# Mutations in an antibody Fv against a coiled-coil protein

The binder covers a helical surface of a coiled coil domain-containing protein from Candidatus Accumulibacter aalborgensis, where a hydrophobic patch lies among charged side chains. All structures here come from models, and the effects on binding are predicted from them rather than measured.

Target: MSTRRDEYIEKMKLQLDDVNAKMSALEAKAQEAKAGAHEKYQAEMAKLREQSQLAIAKLDELRAAGEDSWETMVAEMEKLRDAFIRSFHYFKSQI

Starting Fv: VH: EVQLVESGGGLVQPGGSLRLSCAASGFDFDDYRMHWVRQAPGKGLEWVASILAFFDFTYYADSVKGRFTISADTSKNTAYLQMNSLRAEDTAVYYCARGGLVGSESRAFDYWGQGTLVTVSS VL: DIQMTQSPSSLSASVGDRVTITCRASQSIGNYLAWYQQKPGKAPKLLIYSASSLQSGVPSRFSGSRSGTDFTLTISSLQPEDFATYYCQQTGLTFGTPLTFGQGTKVEIK

Co-folded model of the target and the binder:
Amino acid sequence: MSTRRDEYIEKMKLQLDDVNAKMSALEAKAQEAKAGAHEKYQAEMAKLREQSQLAIAKLDELRAAGEDSWETMVAEMEKLRDAFIRSFHYFKSQI
Amino acid sequence: EVQLVESGGGLVQPGGSLRLSCAASGFDFDDYRMHWVRQAPGKGLEWVASILAFFDFTYYADSVKGRFTISADTSKNTAYLQMNSLRAEDTAVYYCARGGLVGSESRAFDYWGQGTLVTVSS
Amino acid sequence: DIQMTQSPSSLSASVGDRVTITCRASQSIGNYLAWYQQKPGKAPKLLIYSASSLQSGVPSRFSGSRSGTDFTLTISSLQPEDFATYYCQQTGLTFGTPLTFGQGTKVEIK
């Protein structure tokens, strides 16, 4: 039987997986740009990768938390996911 | 100018289906959260469903989960609410609303459509 | 789910009065709260977002504040056009949590 915690974790994982998949597609599009444009976007791609890693790490911390403590971490988890999405939209607007 | 226009409301029997549309203009549909909110006659506001169209992230109120499906067609700048297995308690004016920019902390609904009436009656 | 409890459910006041409407969240929601005005037969209109930020085009007589899980909408000097129902809304701190509205406060002008 799935708990409320298990359902939250699974849905958040699916959301992060989707942003990462779209990020990989956007990265490929940026690499197909002319050489000068590709190099221009390297710093922005690195920042986007960092935001992805921060969100994934927080989800791993939330997975490690017990049933009694996980809810206290949800606010920060949501902030990190939203920051990752915000960085994605910024990068998308630059291409 | 931001505009949201709902359509597709009407009279339907219990157990029936109806599809609502929310045509958006004046903003980049991919950048915002979109929502459906309903209001039963003489009652308060009830959130129904939300979508982030670019990522196809969907969220549902418990009262409609499994019966309603929110979707979007970004090429038409339009959100949809497919309503199945309708019940008398689904009778309401259905509004679409624009939420905050994707990734923002604020998710307040800054623009609303005029609403479309759904009546579920024998 | 997060419950939003508004008080009072209705009130009557005179033009020029200071009006205060309160909304309480059943648990902490930070500043993720909005206030809406709705007139009969019309869609809601956003007044306040992020607990205290005034929406563009909204008269400055409207203000919002937060103390813990208690949120307040204040109309500093009630005008005839302020006859309406007011709703607070929790704007989504937690994943999967409904974007919950308060039950509404009807403001009637004497």

Numbering is sequential along each chain. Binder residues carry the prefix VH or VL, and all others belong to the target. Each mutant is compared with the parent sequence, the best design up to that point, which changes only where stated.

## The CDR loops along the helices

The first mutant combines VH G103N in CDR-H3 with VL T94K in CDR-L3. VH G103 grazes D82 and R86, and VL T94 grazes V74 and E78. When both are introduced, the predicted complex is weaker. The binder cannot be placed reliably, leaving the cause open.

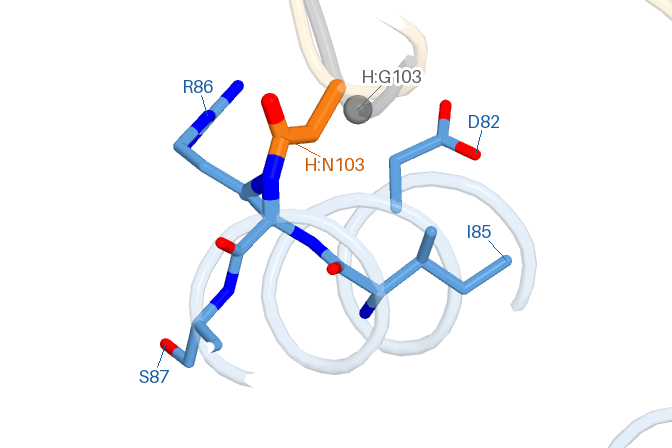
VH G103N near D82, I85, R86 and S87, with the old side chain in gray, the new one in orange and target residues in blue. Dashes in these pictures mark polar contacts in a single prediction; the text counts only contacts that most of the models share.

VH F54Y and VH V102T alter a CDR-H2 ring lying against K22, F88 and K92 and a CDR-H3 valine touching I85 and H89. The pair makes predicted binding much stronger and gives a new parent sequence. VH Y54 adds H89 to its contacts, while VH T102 keeps only H89. The pose shifts, forming hydrogen bonds from VH L101 to R86, VL T94 to E78 and VL F95 to D82. These may explain the gain, though neither mutation is isolated.

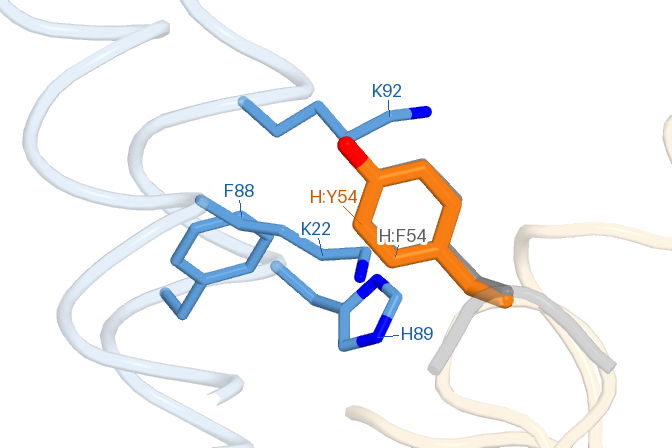
VH F54Y beside K22, F88, H89 and K92.

VH G103R and VL G96D replace glycines that brush R86 and R81, respectively. In comparison to the parent sequence, this mutant shows a predicted gain in affinity, and both mutations are carried forward. In a shifted pose, VH R103 forms salt bridges with E78 and D82, and VL D96 with K11. Complementary charge plausibly helps.

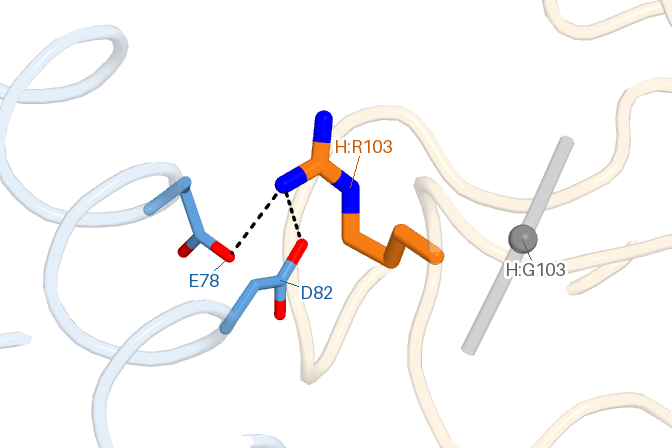
VH G103R with E78 and D82, the old binder overlaid on the new pose.

VL F95Y adds a hydroxyl to a ring that contacts Y8, K11, M12, Q15, E78 and R81, with a backbone hydrogen bond to E78. When it is introduced, the modelled complex is much weaker. The tyrosine touches only Y8 and V74, and VH F57 leaves D18 and V19. In this pose, the ring's site may have no room for a hydroxyl.

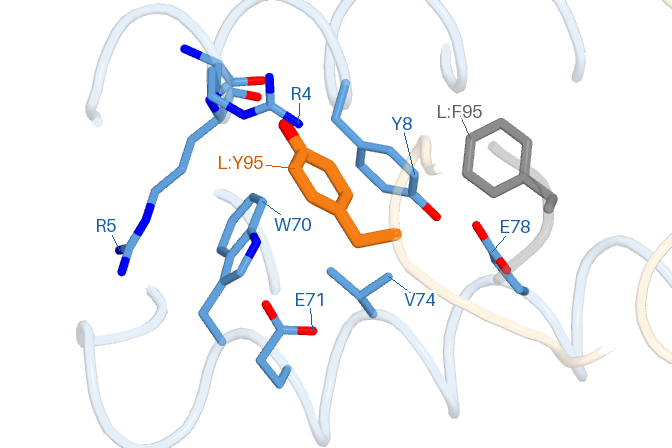
VL F95Y near Y8, V74 and E78, the old binder overlaid on the new pose.

VH L101A shortens a CDR-H3 leucine resting on I85 and H89. It makes predicted binding stronger, and the mutant becomes the parent sequence. The alanine has no lasting contact, but the binder shifts: VH F55 and VH F57 gain I85, and VH D31 pairs with K92. The leucine may have kept the aromatic rings from that hydrophobic surface.

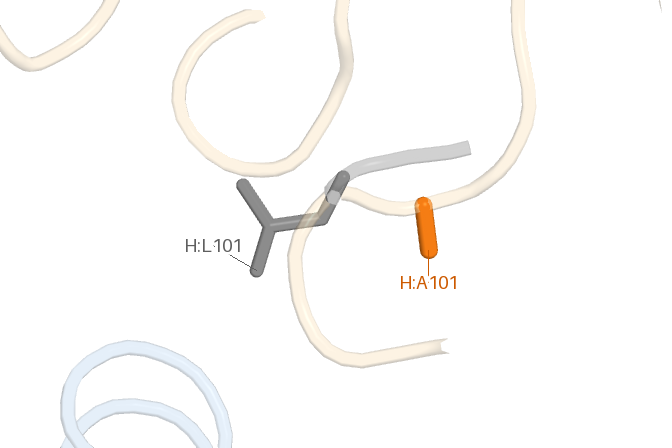
VH L101A, the old binder overlaid on the new pose.

## CDR-H2 and CDR-L3

VH T58S is paired with VL F95Y. VH T58 only skims K11, while VL F95 now lies against D82 and I85, its backbone hydrogen-bonded to D82. Relative to the parent sequence, the mutant shows a large predicted loss of affinity. The serine still skims K11, but the tyrosine loses I85 and the hydrogen bond, which may account for the drop.

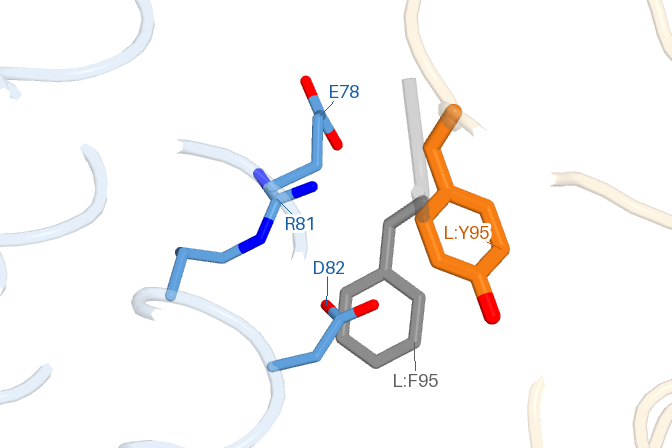
VL F95Y near E78, R81 and D82, the old binder overlaid on the new pose.

VL F95Y next accompanies VL L93T, at a leucine in marginal contact with D82. With both introduced, the predicted complex is about as tight as before, and neither is kept. The threonine makes no persistent contact and VH F55 loses I85, but the tyrosine preserves all the contacts of VL F95. The leucine appears to contribute little.

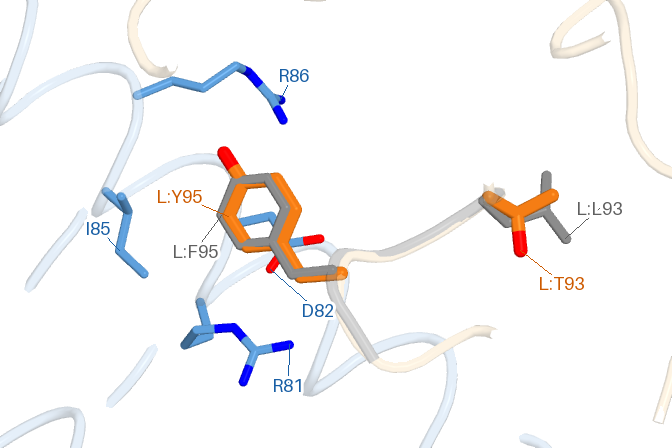
VL F95Y and VL L93T near R81, D82, I85 and R86.

VH F55L replaces a ring nestled among V19, K22, I85, F88 and H89. It makes predicted binding much weaker, and no dependable pose emerges. Leucine is hydrophobic too, but probably lacks the size and flat face to span both helices here.

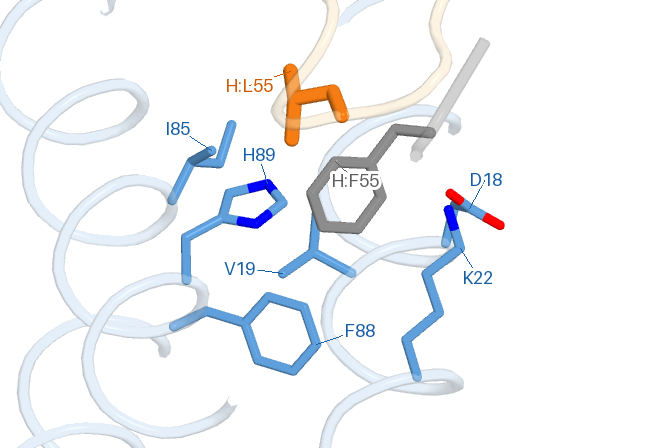
VH F55L among D18, V19, K22, I85, F88 and H89.

VH Y54F removes the hydroxyl from the ring against K22, F88, H89 and K92, while VL F95Y adds one to the ring against D82 and I85. Compared with the parent sequence, which stays in place, predicted affinity is essentially unchanged. Both rings retain their contacts, suggesting that neither hydroxyl matters much in this pose.

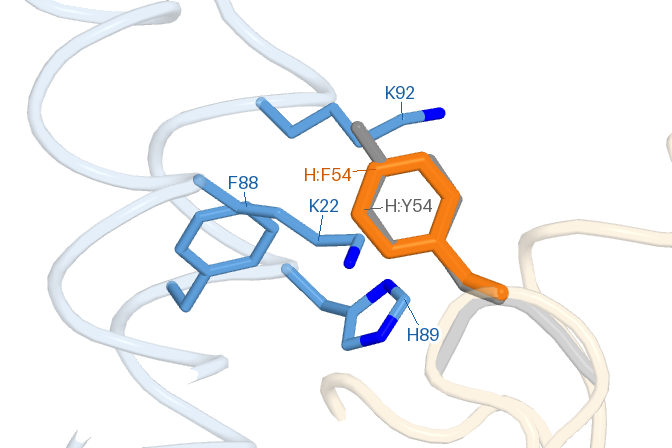
VH Y54F beside K22, F88, H89 and K92.

## Charged residues and their neighbors

VH R103Y is combined with VL D96N. In this parent sequence, VH R103 lies against H89 and Y90, and VL D96 forms salt bridges with K11 and R81 while close to the acidic E78 and D82. When both are introduced, the modelled complex is much weaker. The tyrosine keeps H89 and Y90, whereas the neutral asparagine retains only E78. The lost salt bridges are the likelier cause.

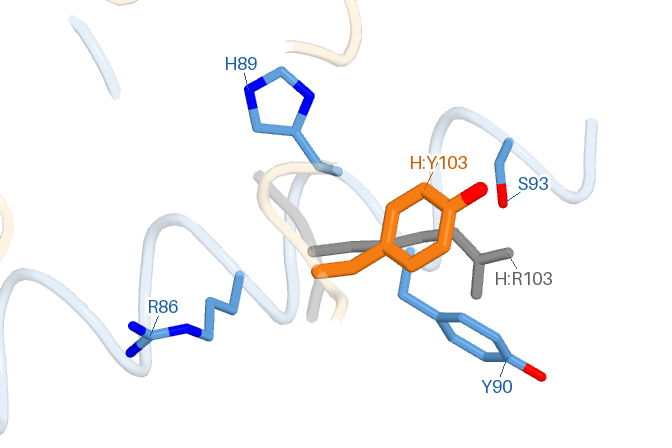
VH R103Y near R86, H89, Y90 and S93.

VH Y54A removes the ring contacting K22, F88, H89 and K92, and VH E105D shortens a CDR-H3 glutamate paired with R86. Together they make predicted binding much weaker. The alanine only brushes K22 and H89, and the aspartate seems too short to hold the salt bridge. Either loss could be responsible.

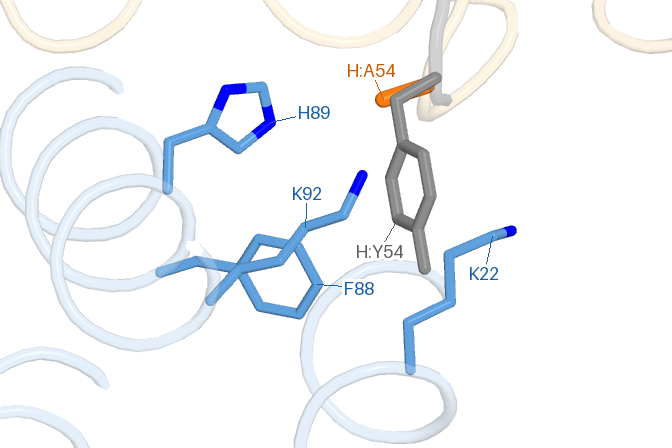
VH Y54A with K22, F88, H89 and K92.

VH S104E and VH E105R change a serine that grazes R86 and the glutamate bridged to it. Against the parent sequence, this mutant shows a large predicted loss of affinity. Neither new residue holds a contact. Reversing the charge opposite R86 probably disfavors this arrangement, and the neighboring glutamate does not compensate.

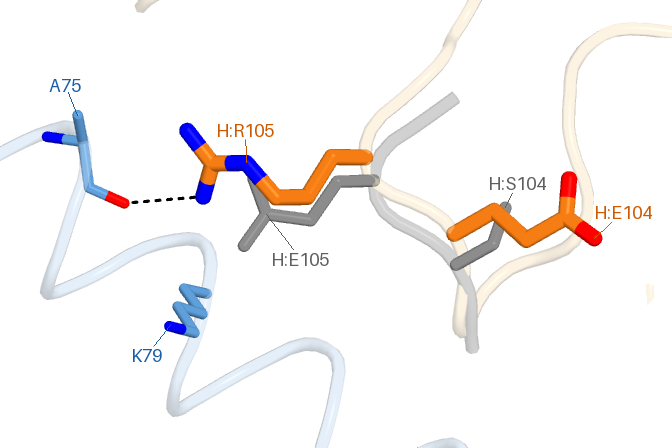
VH E105R and VH S104E with A75 and K79, the old binder overlaid on the new pose.

VH D30E lengthens a CDR-H1 aspartate lightly touching H89 and K92, and VH F55L again replaces the ring between the helices. With both introduced, the predicted complex is much weaker. Its pose is uncertain, as with VH F55L alone, so that mutation could explain the whole loss.

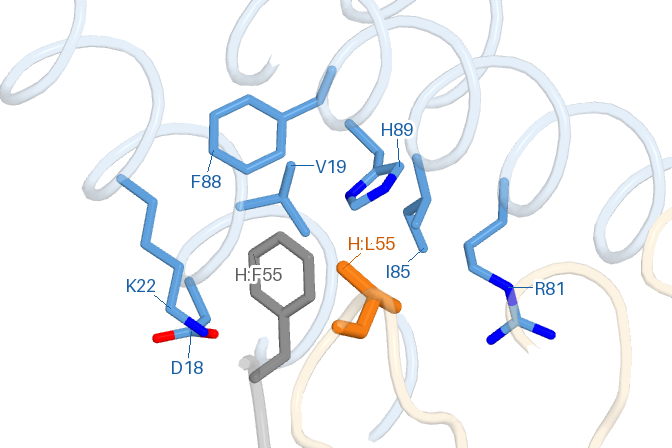
VH F55L among V19, K22, R81, I85, F88 and H89.

VL F95Y is now tested alone in this parent sequence, where the ring sits on D82 and I85. It makes no appreciable difference to predicted binding and is not adopted. Both contacts and the backbone hydrogen bond to D82 persist. Tolerance of tyrosine thus seems to depend on the pose, and the earlier loss alongside VH T58S points to the serine or the combination.

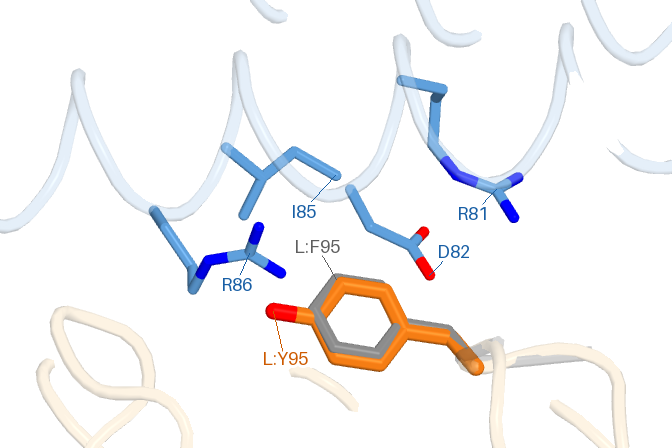
VL F95Y near R81, D82, I85 and R86.

## CDR-H3 and the flanking loops

VH T102W enlarges a residue touching H89, and VL T94G removes a side chain hydrogen-bonded to E78. In comparison to the parent sequence, predicted affinity falls sharply. The tryptophan reaches I85 as well as H89, but VH R103 leaves H89 and Y90, and VH E105 loses its salt bridge to R86. The glycine merely grazes R81. Bulk may displace CDR-H3, although the missing bond to E78 could also matter.

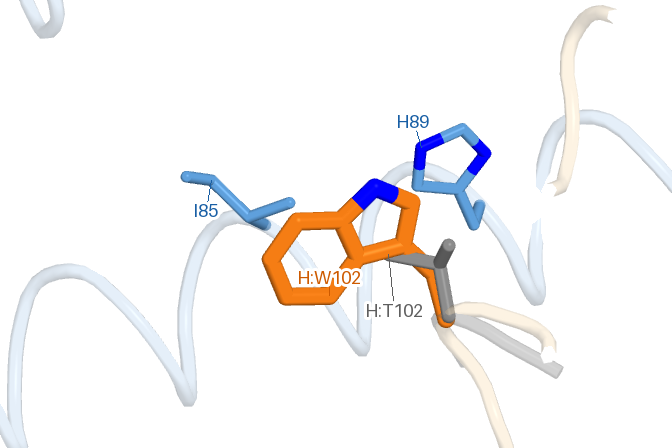
VH T102W beside I85 and H89.

VH D31N neutralizes the salt-bridge partner of K92, and VH F55A strips the ring from V19, K22, I85, F88 and H89. When both are introduced, the predicted complex is much weaker. No reliable pose is found, consistent with a need for the ring, though the lost charge may contribute.

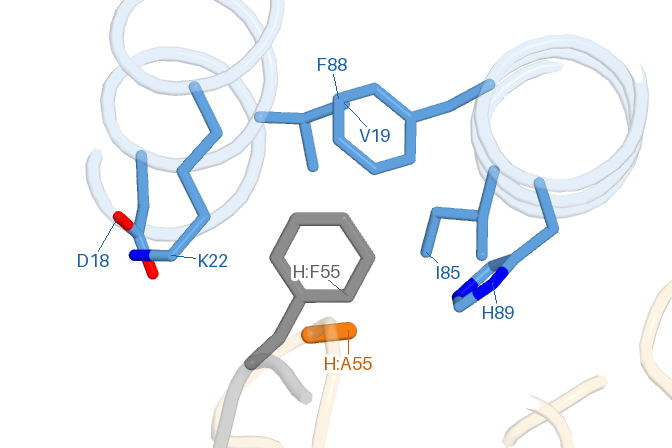
VH F55A near V19, K22, I85, F88 and H89, the mutant overlaid on the earlier pose.

VH D30N and VH S104D alter peripheral residues, the first skimming H89 and K92 and the second R86. The pair makes predicted binding much weaker. Neither replacement keeps a stable contact, and VH R103 loses Y90. These small changes do not explain so large a drop.

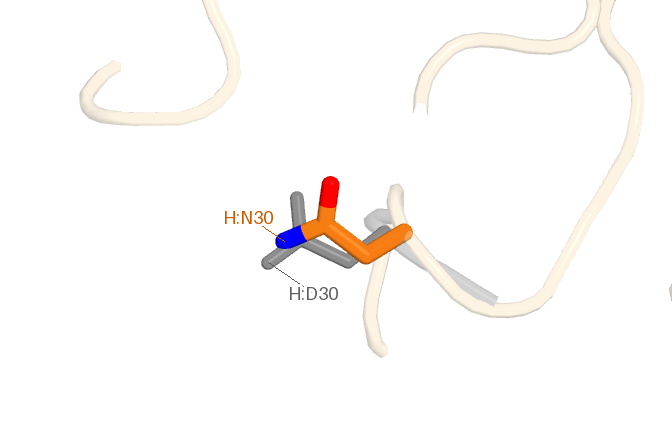
VH D30N, the old binder overlaid on the new pose.

VH Y54F, at the ring on K22, F88, H89 and K92, is combined with VH R103G, which removes the arginine from H89 and Y90. Relative to the parent sequence, the mutant shows a large predicted loss of affinity. The ring keeps its contacts and the glycine backbone bonds to R86, but the pose shifts, breaking the salt bridges of VH D31 and VH E105. Since VH Y54F was tolerated earlier, VH R103G is the likelier cause.

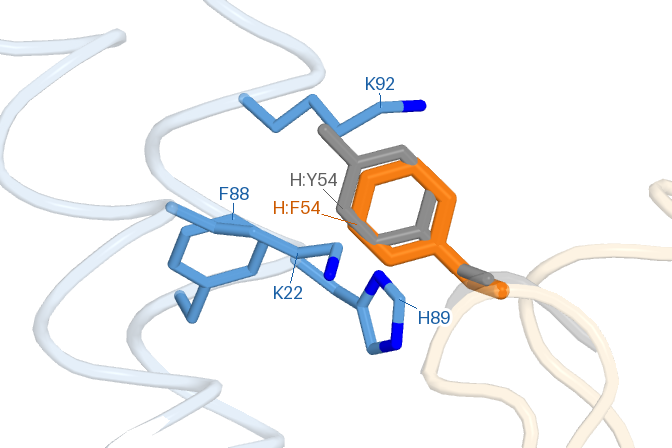
VH Y54F with K22, F88, H89 and K92.

## The resulting interface

The best design carries VH F54Y, VH L101A, VH V102T, VH G103R and VL G96D. Its modelled interface is confident, and its predicted binding is much stronger than that of the starting Fv.

Final Fv: VH: EVQLVESGGGLVQPGGSLRLSCAASGFDFDDYRMHWVRQAPGKGLEWVASILAYFDFTYYADSVKGRFTISADTSKNTAYLQMNSLRAEDTAVYYCARGGATRSESRAFDYWGQGTLVTVSS VL: DIQMTQSPSSLSASVGDRVTITCRASQSIGNYLAWYQQKPGKAPKLLIYSASSLQSGVPSRFSGSRSGTDFTLTISSLQPEDFATYYCQQTGLTFDTPLTFGQGTKVEIK

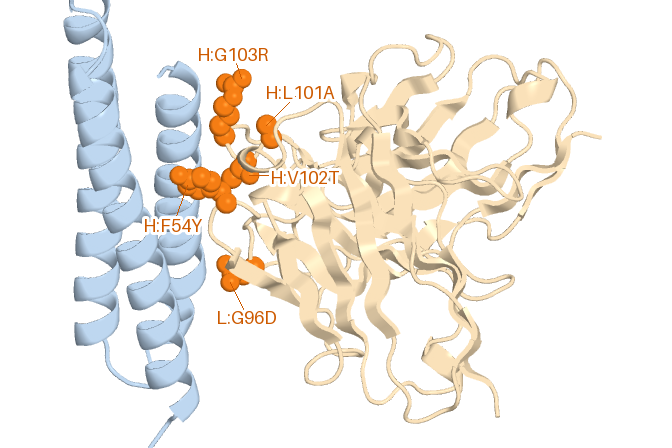
The final complex, with the target in pale blue, the binder in pale orange and the side chains that differ from the start as orange spheres.

The predictions favor aromatic CDR-H2 residues over the patch around V19, I85 and F88: phenylalanine at VH 55, tyrosine or phenylalanine at VH 54, and the untested VH F57 alongside. VL 95 accepts either ring in the final pose. CDR-H3 fares best with alanine at VH 101, threonine at VH 102 and arginine at VH 103 against H89 and Y90.

Around this core, the favored design meets the target's basic residues with acids: VH D31 at K92, VH E105 at R86, and VL D96 at K11 and R81. VL T94 supplies a hydrogen bond to E78. Support for these polar contacts comes from paired mutations and is therefore less direct.

The predictions argue most clearly against shrinking VH F55. They also disfavor mutants that remove the VH 54 ring or the VH 103 side chain, put a bulky residue at VH 102, add an acid at VH 104, or neutralize, shorten or reverse the salt-bridging acids.